The surface covered by this binder ran along the helices of a ribbon-helix-helix protein, a CopG domain-containing protein, where aliphatic and aromatic side chains lay among scattered polar ones, and continued toward its C-terminal tail. The binder was a helical minibinder of 93 residues that met the target with its second and third helices. All structures here were modeled, and every effect on binding is a computed estimate that no experiment has checked.

Target sequence: MASSKIAIKIDASVYEKISAEARQNNLNKTEMLELIVENYFHDQTIEQGNAELKSIIRSYNENLAAISENLKKLAGDSETTKNYIRMFFEELTGVYDPDDLDGDFNFKK

Starting binder sequence: SPEMEAMARLQDRILAQAINGPVDQFPELIRTIRRSARQAREDVTEVLALIERADSAEDRQRHRDELEGLLKFLVKRWAASQIIRLRRRLAAA

A model of the two together, with the target as the first chain:
């Protein structure tokens, strides 16, 4: 495992907090800083995941609302309805990846 | 129909398990999603043929309502698939 050195000057009160936390955790200051920075990046990953989940739920609700409205607009014309369904499936498969289970939605199969 | 009602309950369970279920049960959930997806594709294909052959406006509208229900099931499966992928990624992080 490679390591690097960083030399920094920080506010005395921040230094004291890091030193106190290191002692409380039976760590030296370097180990404590590594833990703090690791937790910061872990929290960033969780925050991004929550935002992505909110985006998935928003898209779900938008797609639900669109189905009813679009089917009402496709009055009586089976060719127009088939084209809407084809576009709908293509959009869903377009976000599908190889690890997703949705490979069976392709109408061309 | 009894088959459509059973499918509706299955789709609701799949979505709930994707959102709230334990990640260690996802392999079984994935197999269930695959089976459901094949059935839904077949059902959509059949309903489109029924719409094309409908003899009355009333029958055609009934088939369009069924199609709407099937499309809503597909959106639930899509959402479940996306959530499963996300949660697997977060669990691995």
């Amino acid at each position: 495992m490679a390591s690097s050195k960083i030399a920094i000057k920080i506010d005395a009160s921040v230094y004291e907090k890091i030193s106190a936390e290191a002692r409380q955790n039976n760590l030296n200051k370097t180990e404590m800083l590594e833990l703090i920075v690791e937790n910061y990046f872990h929290d960033q990953t969780i925050e991004q995941g929550n935002a992505e989940l909110k985006s998935i739920i928003r898209s779900y609700n938008e797609n639900l609302a669109a189905i009813s409205e679009n089917l009402k607009k496709l009055a009586g014309d089976s060719e127009t309805t088939k084209n809407y369904i084809r576009m709908f499936f293509e959009e869903l498969t377009g976000v599908y990846d190889p690890d997703d289970l949705d490979g069976d939605f392709n109408f061309k199969k | 129909s009894p088959e459509m009602e059973a499918m509706a309950r299955l789709q609701d369970r799949i979505l709930a398990q994707a959102i709230n279920g334990p990640v260690d049960q996802f392999p079984e959930l994935i197999r269930t999603i695959r089976r459901s997806a094949r059935q839904a594709r077949e059902d959509v294909t059949e309903v489109l043929a029924l719409i094309e052959r409908a003899d009355s406006a009333e029958d055609r509208q009934r088939h369009r309502d069924e199609l709407e229900g099937l499309l809503k099931f597909l959106v639930k499966r899509w959402a479940a698939s996306q959530i499963i992928r996300l949660r697997r990624r977060l669990a691995a992080a």

Each variant was built on the current lead, meaning the best design up to that point, and compared with it. All swaps were made in the binder.

The first variant carried Arg41→Met, at a helix 2 position that had no steady contact with the target. Computed binding went down. The variant had no reliable docked arrangement, so its contacts could not explain the loss.

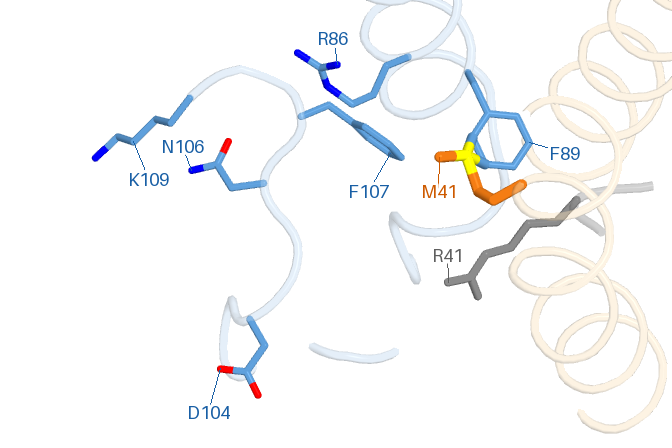
Arg41→Met near target Phe89, Asp104 and Phe107, with the old side chain in gray, the new one in orange and target residues in blue. Dashes in these pictures mark polar contacts in a single prediction; the text goes by what most predictions agree on, which may be fewer bonds.

Arg41→Met/Ser81→Met paired the same swap with one on helix 3, where the serine also lacked a steady partner. The predicted effect was negative, and again the binder could not be placed with confidence. Adding Met81 evidently did not make up for Met41, and the starting design remained the current lead.

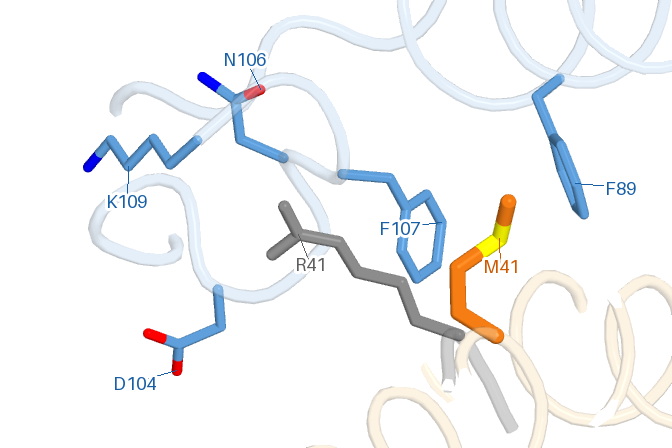
Arg41→Met with target Phe89, Asp104, Asn106, Phe107 and Lys109.

Ile30→Arg put a positive charge on helix 2, replacing an isoleucine that did not consistently touch the target. Computed binding went up, making this the current lead. Arg30 formed a salt bridge with target Asp99, while binder Arg34 picked up target Asp102 and Asp104, and binder Arg38 also reached Asp102. The added charge probably helped draw the acidic tail against helix 2, outweighing losses such as the bridge from binder Glu52 to target Lys82.

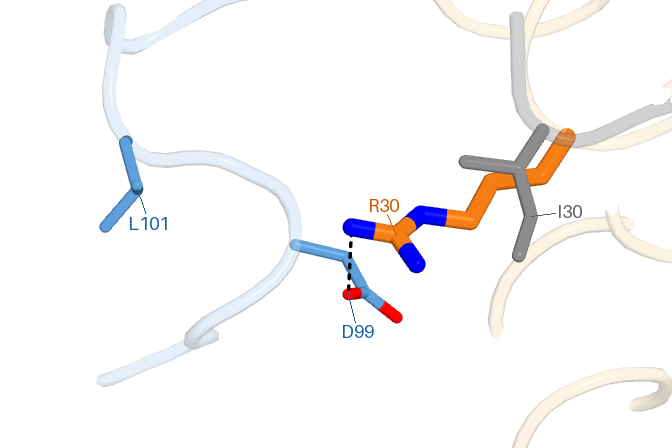
Ile30→Arg beside target Asp99 and Leu101.

In Arg77→Leu, the helix 3 arginine being replaced had rested against target Phe105. The predicted effect was strongly positive, and Leu77 joined Arg30 in the current lead. The leucine lay against the same ring, and binder Glu52 regained its bridge to target Lys82, although binder Arg34 let go of target Asp102. Leucine likely suited the phenylalanine better because it offered a nonpolar surface without bringing a charge into the contact.

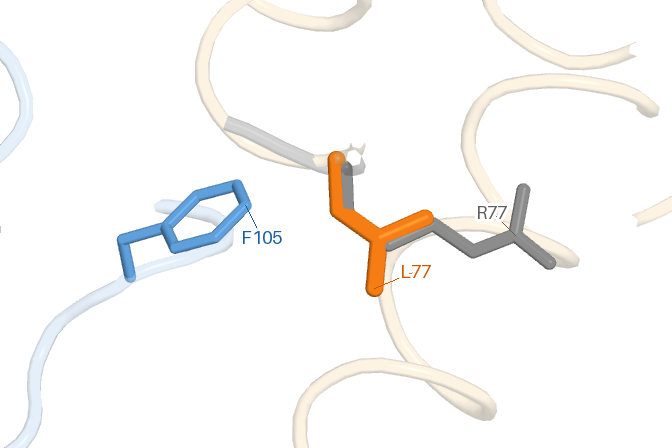
Arg77→Leu next to target Phe105.

Leu71→Tyr/Gln82→Leu changed two helix 3 residues. Binder Leu71 had been nestled among target Ile67, Ile85 and Phe88, and Gln82 had touched target Ile56. Computed binding went down sharply, and no dependable model of the complex emerged. A bulky, hydroxyl-bearing tyrosine may have fitted poorly in that hydrophobic cluster, but neither swap was tried alone.

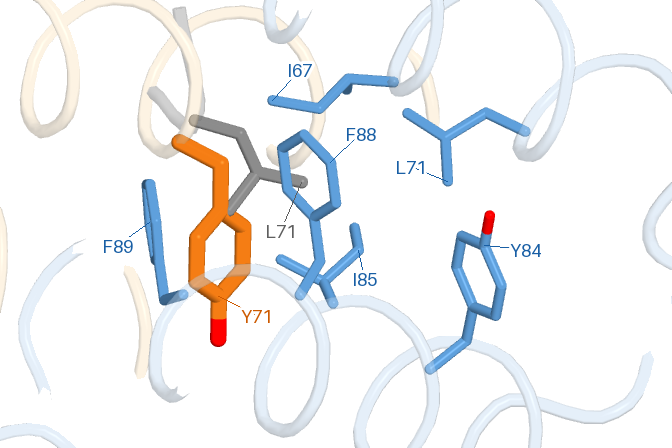
Binder Leu71→Tyr among target Ile67, Leu71, Tyr84, Ile85, Phe88 and Phe89.

Next came Lys76→Gly/Arg85→Lys, also on helix 3. Lys76 had leaned on target Tyr60, whereas Arg85 only grazed target Asp97 and Asp100. The pair had a positive predicted effect, and both swaps were carried forward. Lys85 formed salt bridges with both aspartates. Gly76 hardly reached Tyr60, which now hydrogen-bonded to Gln11 on binder helix 1, and binder Arg30 and Ile33 settled onto target Leu101. Either closer charge pairing or extra room around the tyrosine could have helped, and this variant alone could not separate them.

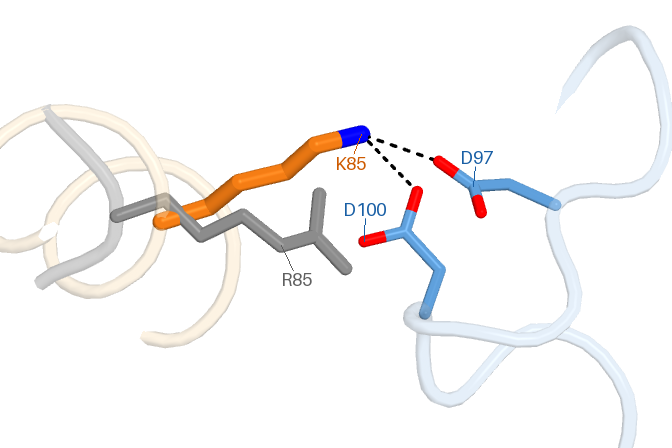
Arg85→Lys with target Asp97 and Asp100.

Glu52→Asp/Arg64→Leu altered two polar contacts. Binder Glu52, on helix 2, had hydrogen-bonded to target Ser78 and paired with target Lys82, while Arg64, on helix 3, had bonded to the backbone of target Leu71. The predicted effect was strongly negative. Asp52 kept the salt bridge but lost the serine, and Leu64 only brushed target Leu71, Ala75 and Thr81. Leucine's side chain cannot donate a hydrogen bond and aspartate has less reach than glutamate, so either could have contributed.

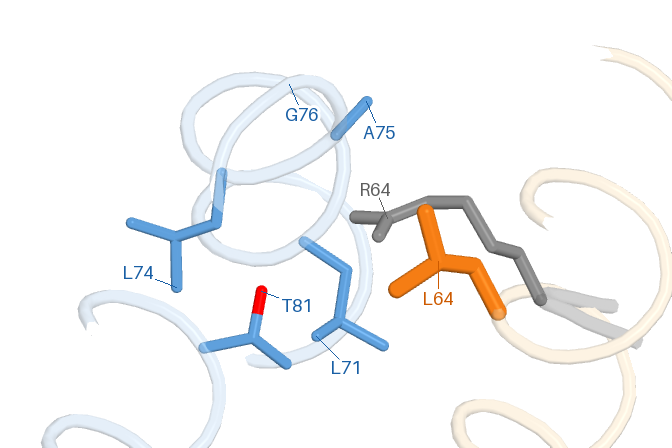
Arg64→Leu near target Leu71, Ala75 and Thr81.

Before Arg34→Leu/Val75→Glu, the helix 2 arginine had touched target Leu101 and bridged to Asp104, and the helix 3 valine had sat among target Tyr60, Leu64, Phe88 and Phe89. Computed binding went down with this pair. Leu34 contacted target Asp104 and Phe105 with no salt bridge. Glu75 kept Tyr60 and hydrogen-bonded to target Asn63, but left the other hydrophobic partners. Losing a charge pair and placing an acid in a greasy site were both plausible costs.

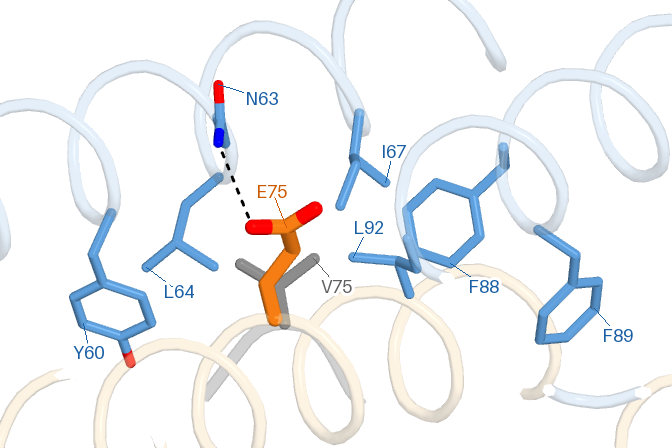
Val75→Glu among target Tyr60, Asn63, Leu64, Phe88 and Phe89.

Arg64→Ile changed only the arginine that bonded to the backbone of target Leu71. The result was a large drop in computed binding. Ile64 made only glancing contact with target Leu71 and Gly76, and farther away binder Arg30 and Ile33 came off target Leu101. Together with the earlier leucine variant, this suggested that position 64 needed a long hydrogen-bond donor, which neither branched hydrophobic residue could supply.

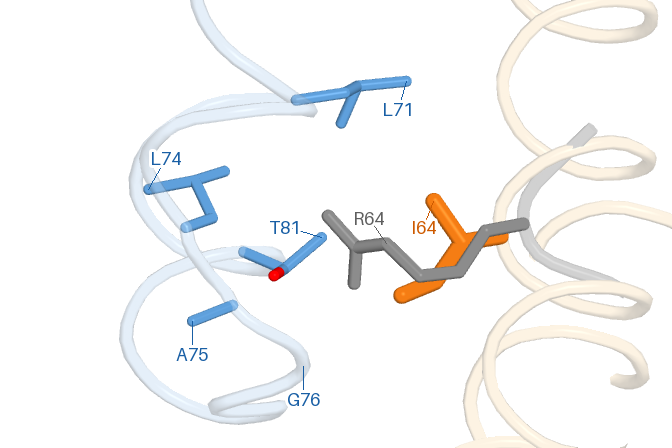
Arg64→Ile near target Leu71, Leu74, Ala75, Gly76 and Thr81.

Arg41→Met then returned in a different setting. In the current lead, Arg41 hydrogen-bonded to the backbone of target Gly103, Asp104 and Asn106 and lay against Phe105 and Phe107. Here the predicted effect was strongly negative. Met41 touched target Phe89 and Phe107 but made none of those bonds. The arginine's guanidinium group probably held the tail in place, a role that might also underlie the earlier losses, though the starting model had not shown it.

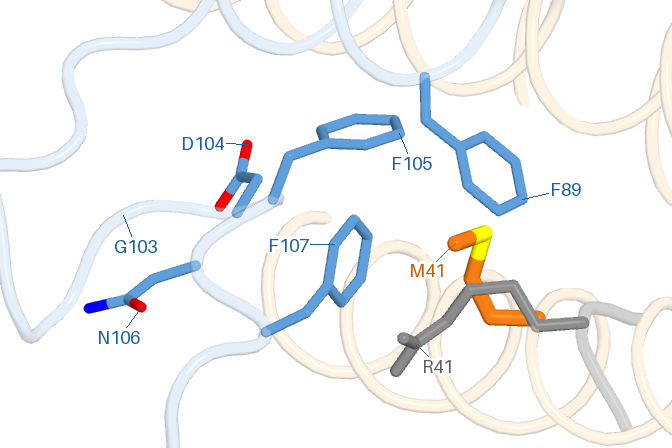
Arg41→Met with target Phe89 and the stretch from Gly103 to Phe107.

Glu52→Asp/Leu74→Glu shortened the binder's partner for target Ser78 and Lys82 and replaced a helix 3 leucine that contacted target Phe89, Phe105 and Phe107. Computed binding went down. This time Asp52 retained both the hydrogen bond and the salt bridge, while Glu74 touched target Phe89 and Leu92 and lost the tail's phenylalanines. A carboxylate among aromatic rings seemed the likelier problem, although the swaps were not separated.

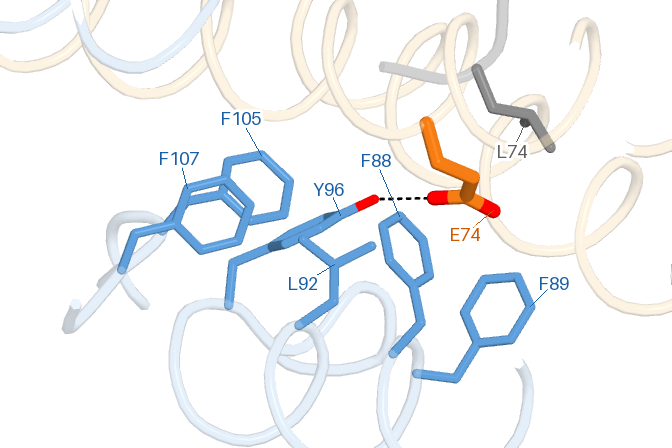
Leu74→Glu among target Phe89, Leu92, Phe105 and Phe107.

With Glu52→Met, the same glutamate facing target Ser78 and Lys82 gave way to an uncharged chain of similar length. Its predicted effect was large and negative. Met52 still rested on the serine, but the hydrogen bond and salt bridge were gone. Filling the space was apparently not enough beside a hydroxyl and a lysine.

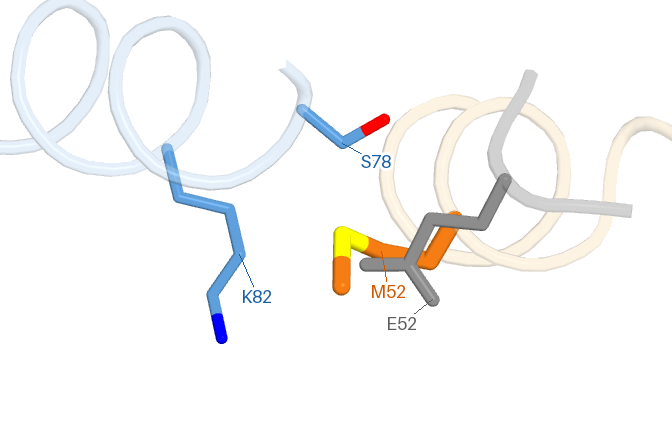
Binder Glu52→Met beside target Ser78 and Lys82.

Lys85→Arg restored the original residue where lysine had bridged to target Asp97 and Asp100. Computed binding was essentially unchanged, so the current lead kept Lys85. Arg85 paired with target Asp97 and Asp99, suggesting that either basic residue could serve this acidic stretch. Because Gly76 was still present, the comparison also pointed to Lys76→Gly as the main source of the earlier paired gain.

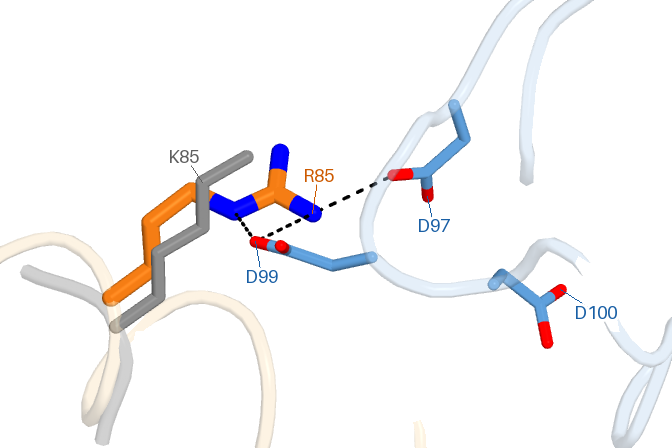
Lys85→Arg with target Asp97, Asp99 and Asp100.

Leu67→Met exchanged one hydrophobic residue for another where helix 3 met target Ile85. Computed binding went down steeply. Met67 still touched that isoleucine, so the local contacts did not explain the result. Elsewhere, binder Gln11 lost target Tyr60 and binder Arg30 and Ile33 lost target Leu101, perhaps reflecting a shift in how the helices sat, though similar losses accompanied other swaps.

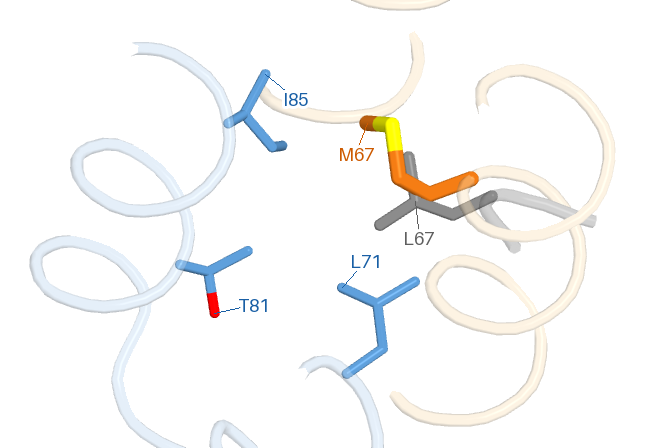
Leu67→Met near target Leu71, Thr81 and Ile85.

Ile33→Met replaced a helix 2 residue that lay against both target Leu101 and Phe105. The predicted effect proved strongly negative. Met33 kept only the phenylalanine, while binder Arg30 lost Leu101 and binder Arg41 lost its bond to the backbone of target Asp104. The compact, branched isoleucine may have given the tail a firmer seat than flexible methionine did.

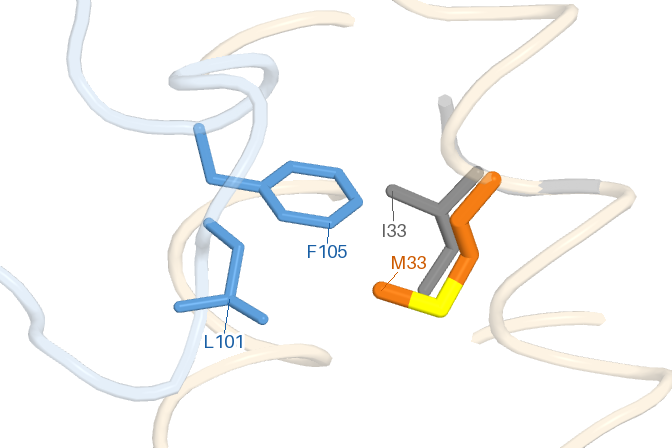
Ile33→Met beside target Leu101 and Phe105.

Arg34→Asp reversed the charge of the residue that touched target Leu101 and paired with Asp104. Computed binding went down. Asp34 made only a faint contact with target Phe105, and its binder neighbors Arg30 and Ile33 slipped off Leu101. Both replacements tried at position 34 removed the salt bridge, which was probably a shared cost, and aspartate may also have repelled the acidic tail.

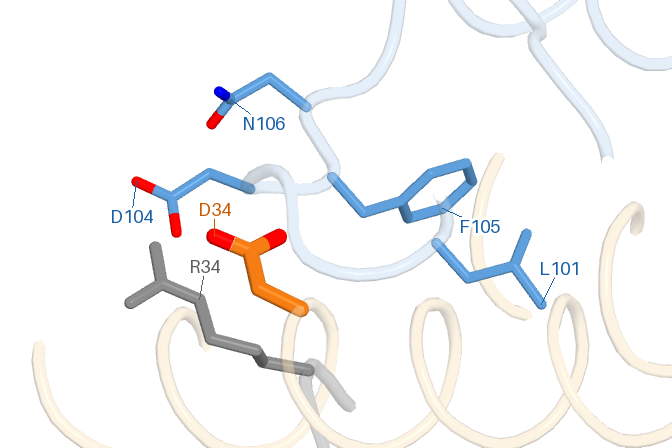
Arg34→Asp with target Leu101, Asp104, Phe105 and Asn106.

The best design overall carried Ile30→Arg/Lys76→Gly/Arg77→Leu/Arg85→Lys. Its computed binding was far above that of the start, and its interface was modeled with confidence.

Final binder sequence: SPEMEAMARLQDRILAQAINGPVDQFPELRRTIRRSARQAREDVTEVLALIERADSAEDRQRHRDELEGLLKFLVGLWAASQIIKLRRRLAAA

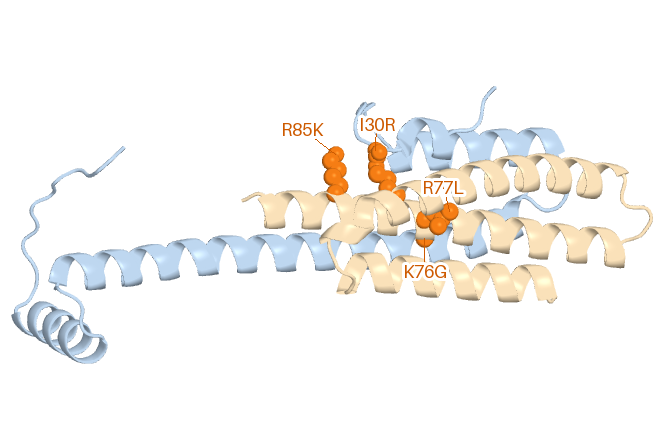
The whole final complex, with the target in pale blue, the binder in pale orange and the side chains that differ from the start as orange spheres.

Taken together, the predictions favored a hydrophobic center on the binder. Leu67, Leu71, Leu74 and Val75 covered the target patch around Ile85, Phe88 and Phe89, while binder Ile33, Leu77 and Trp78 gathered around target Phe105. Shape appeared to matter along with hydrophobicity, since methionine was a poor substitute at both 33 and 67. A very small residue was favored at binder position 76, possibly because it let helix 1 approach target Tyr60.

Around that center, the predictions favored basic side chains facing the acidic tail: arginine at binder positions 30, 34 and 41, and either lysine or arginine at 85. At the other end they favored binder Glu52 for target Ser78 and Lys82, and binder Arg64 for the backbone of target Leu71. The changes to avoid were nonpolar replacements at 41, 52 or 64 and an acid at 34. On the weaker evidence of paired swaps, the predictions also discouraged acids at binder positions 74 and 75 and a tyrosine at 71.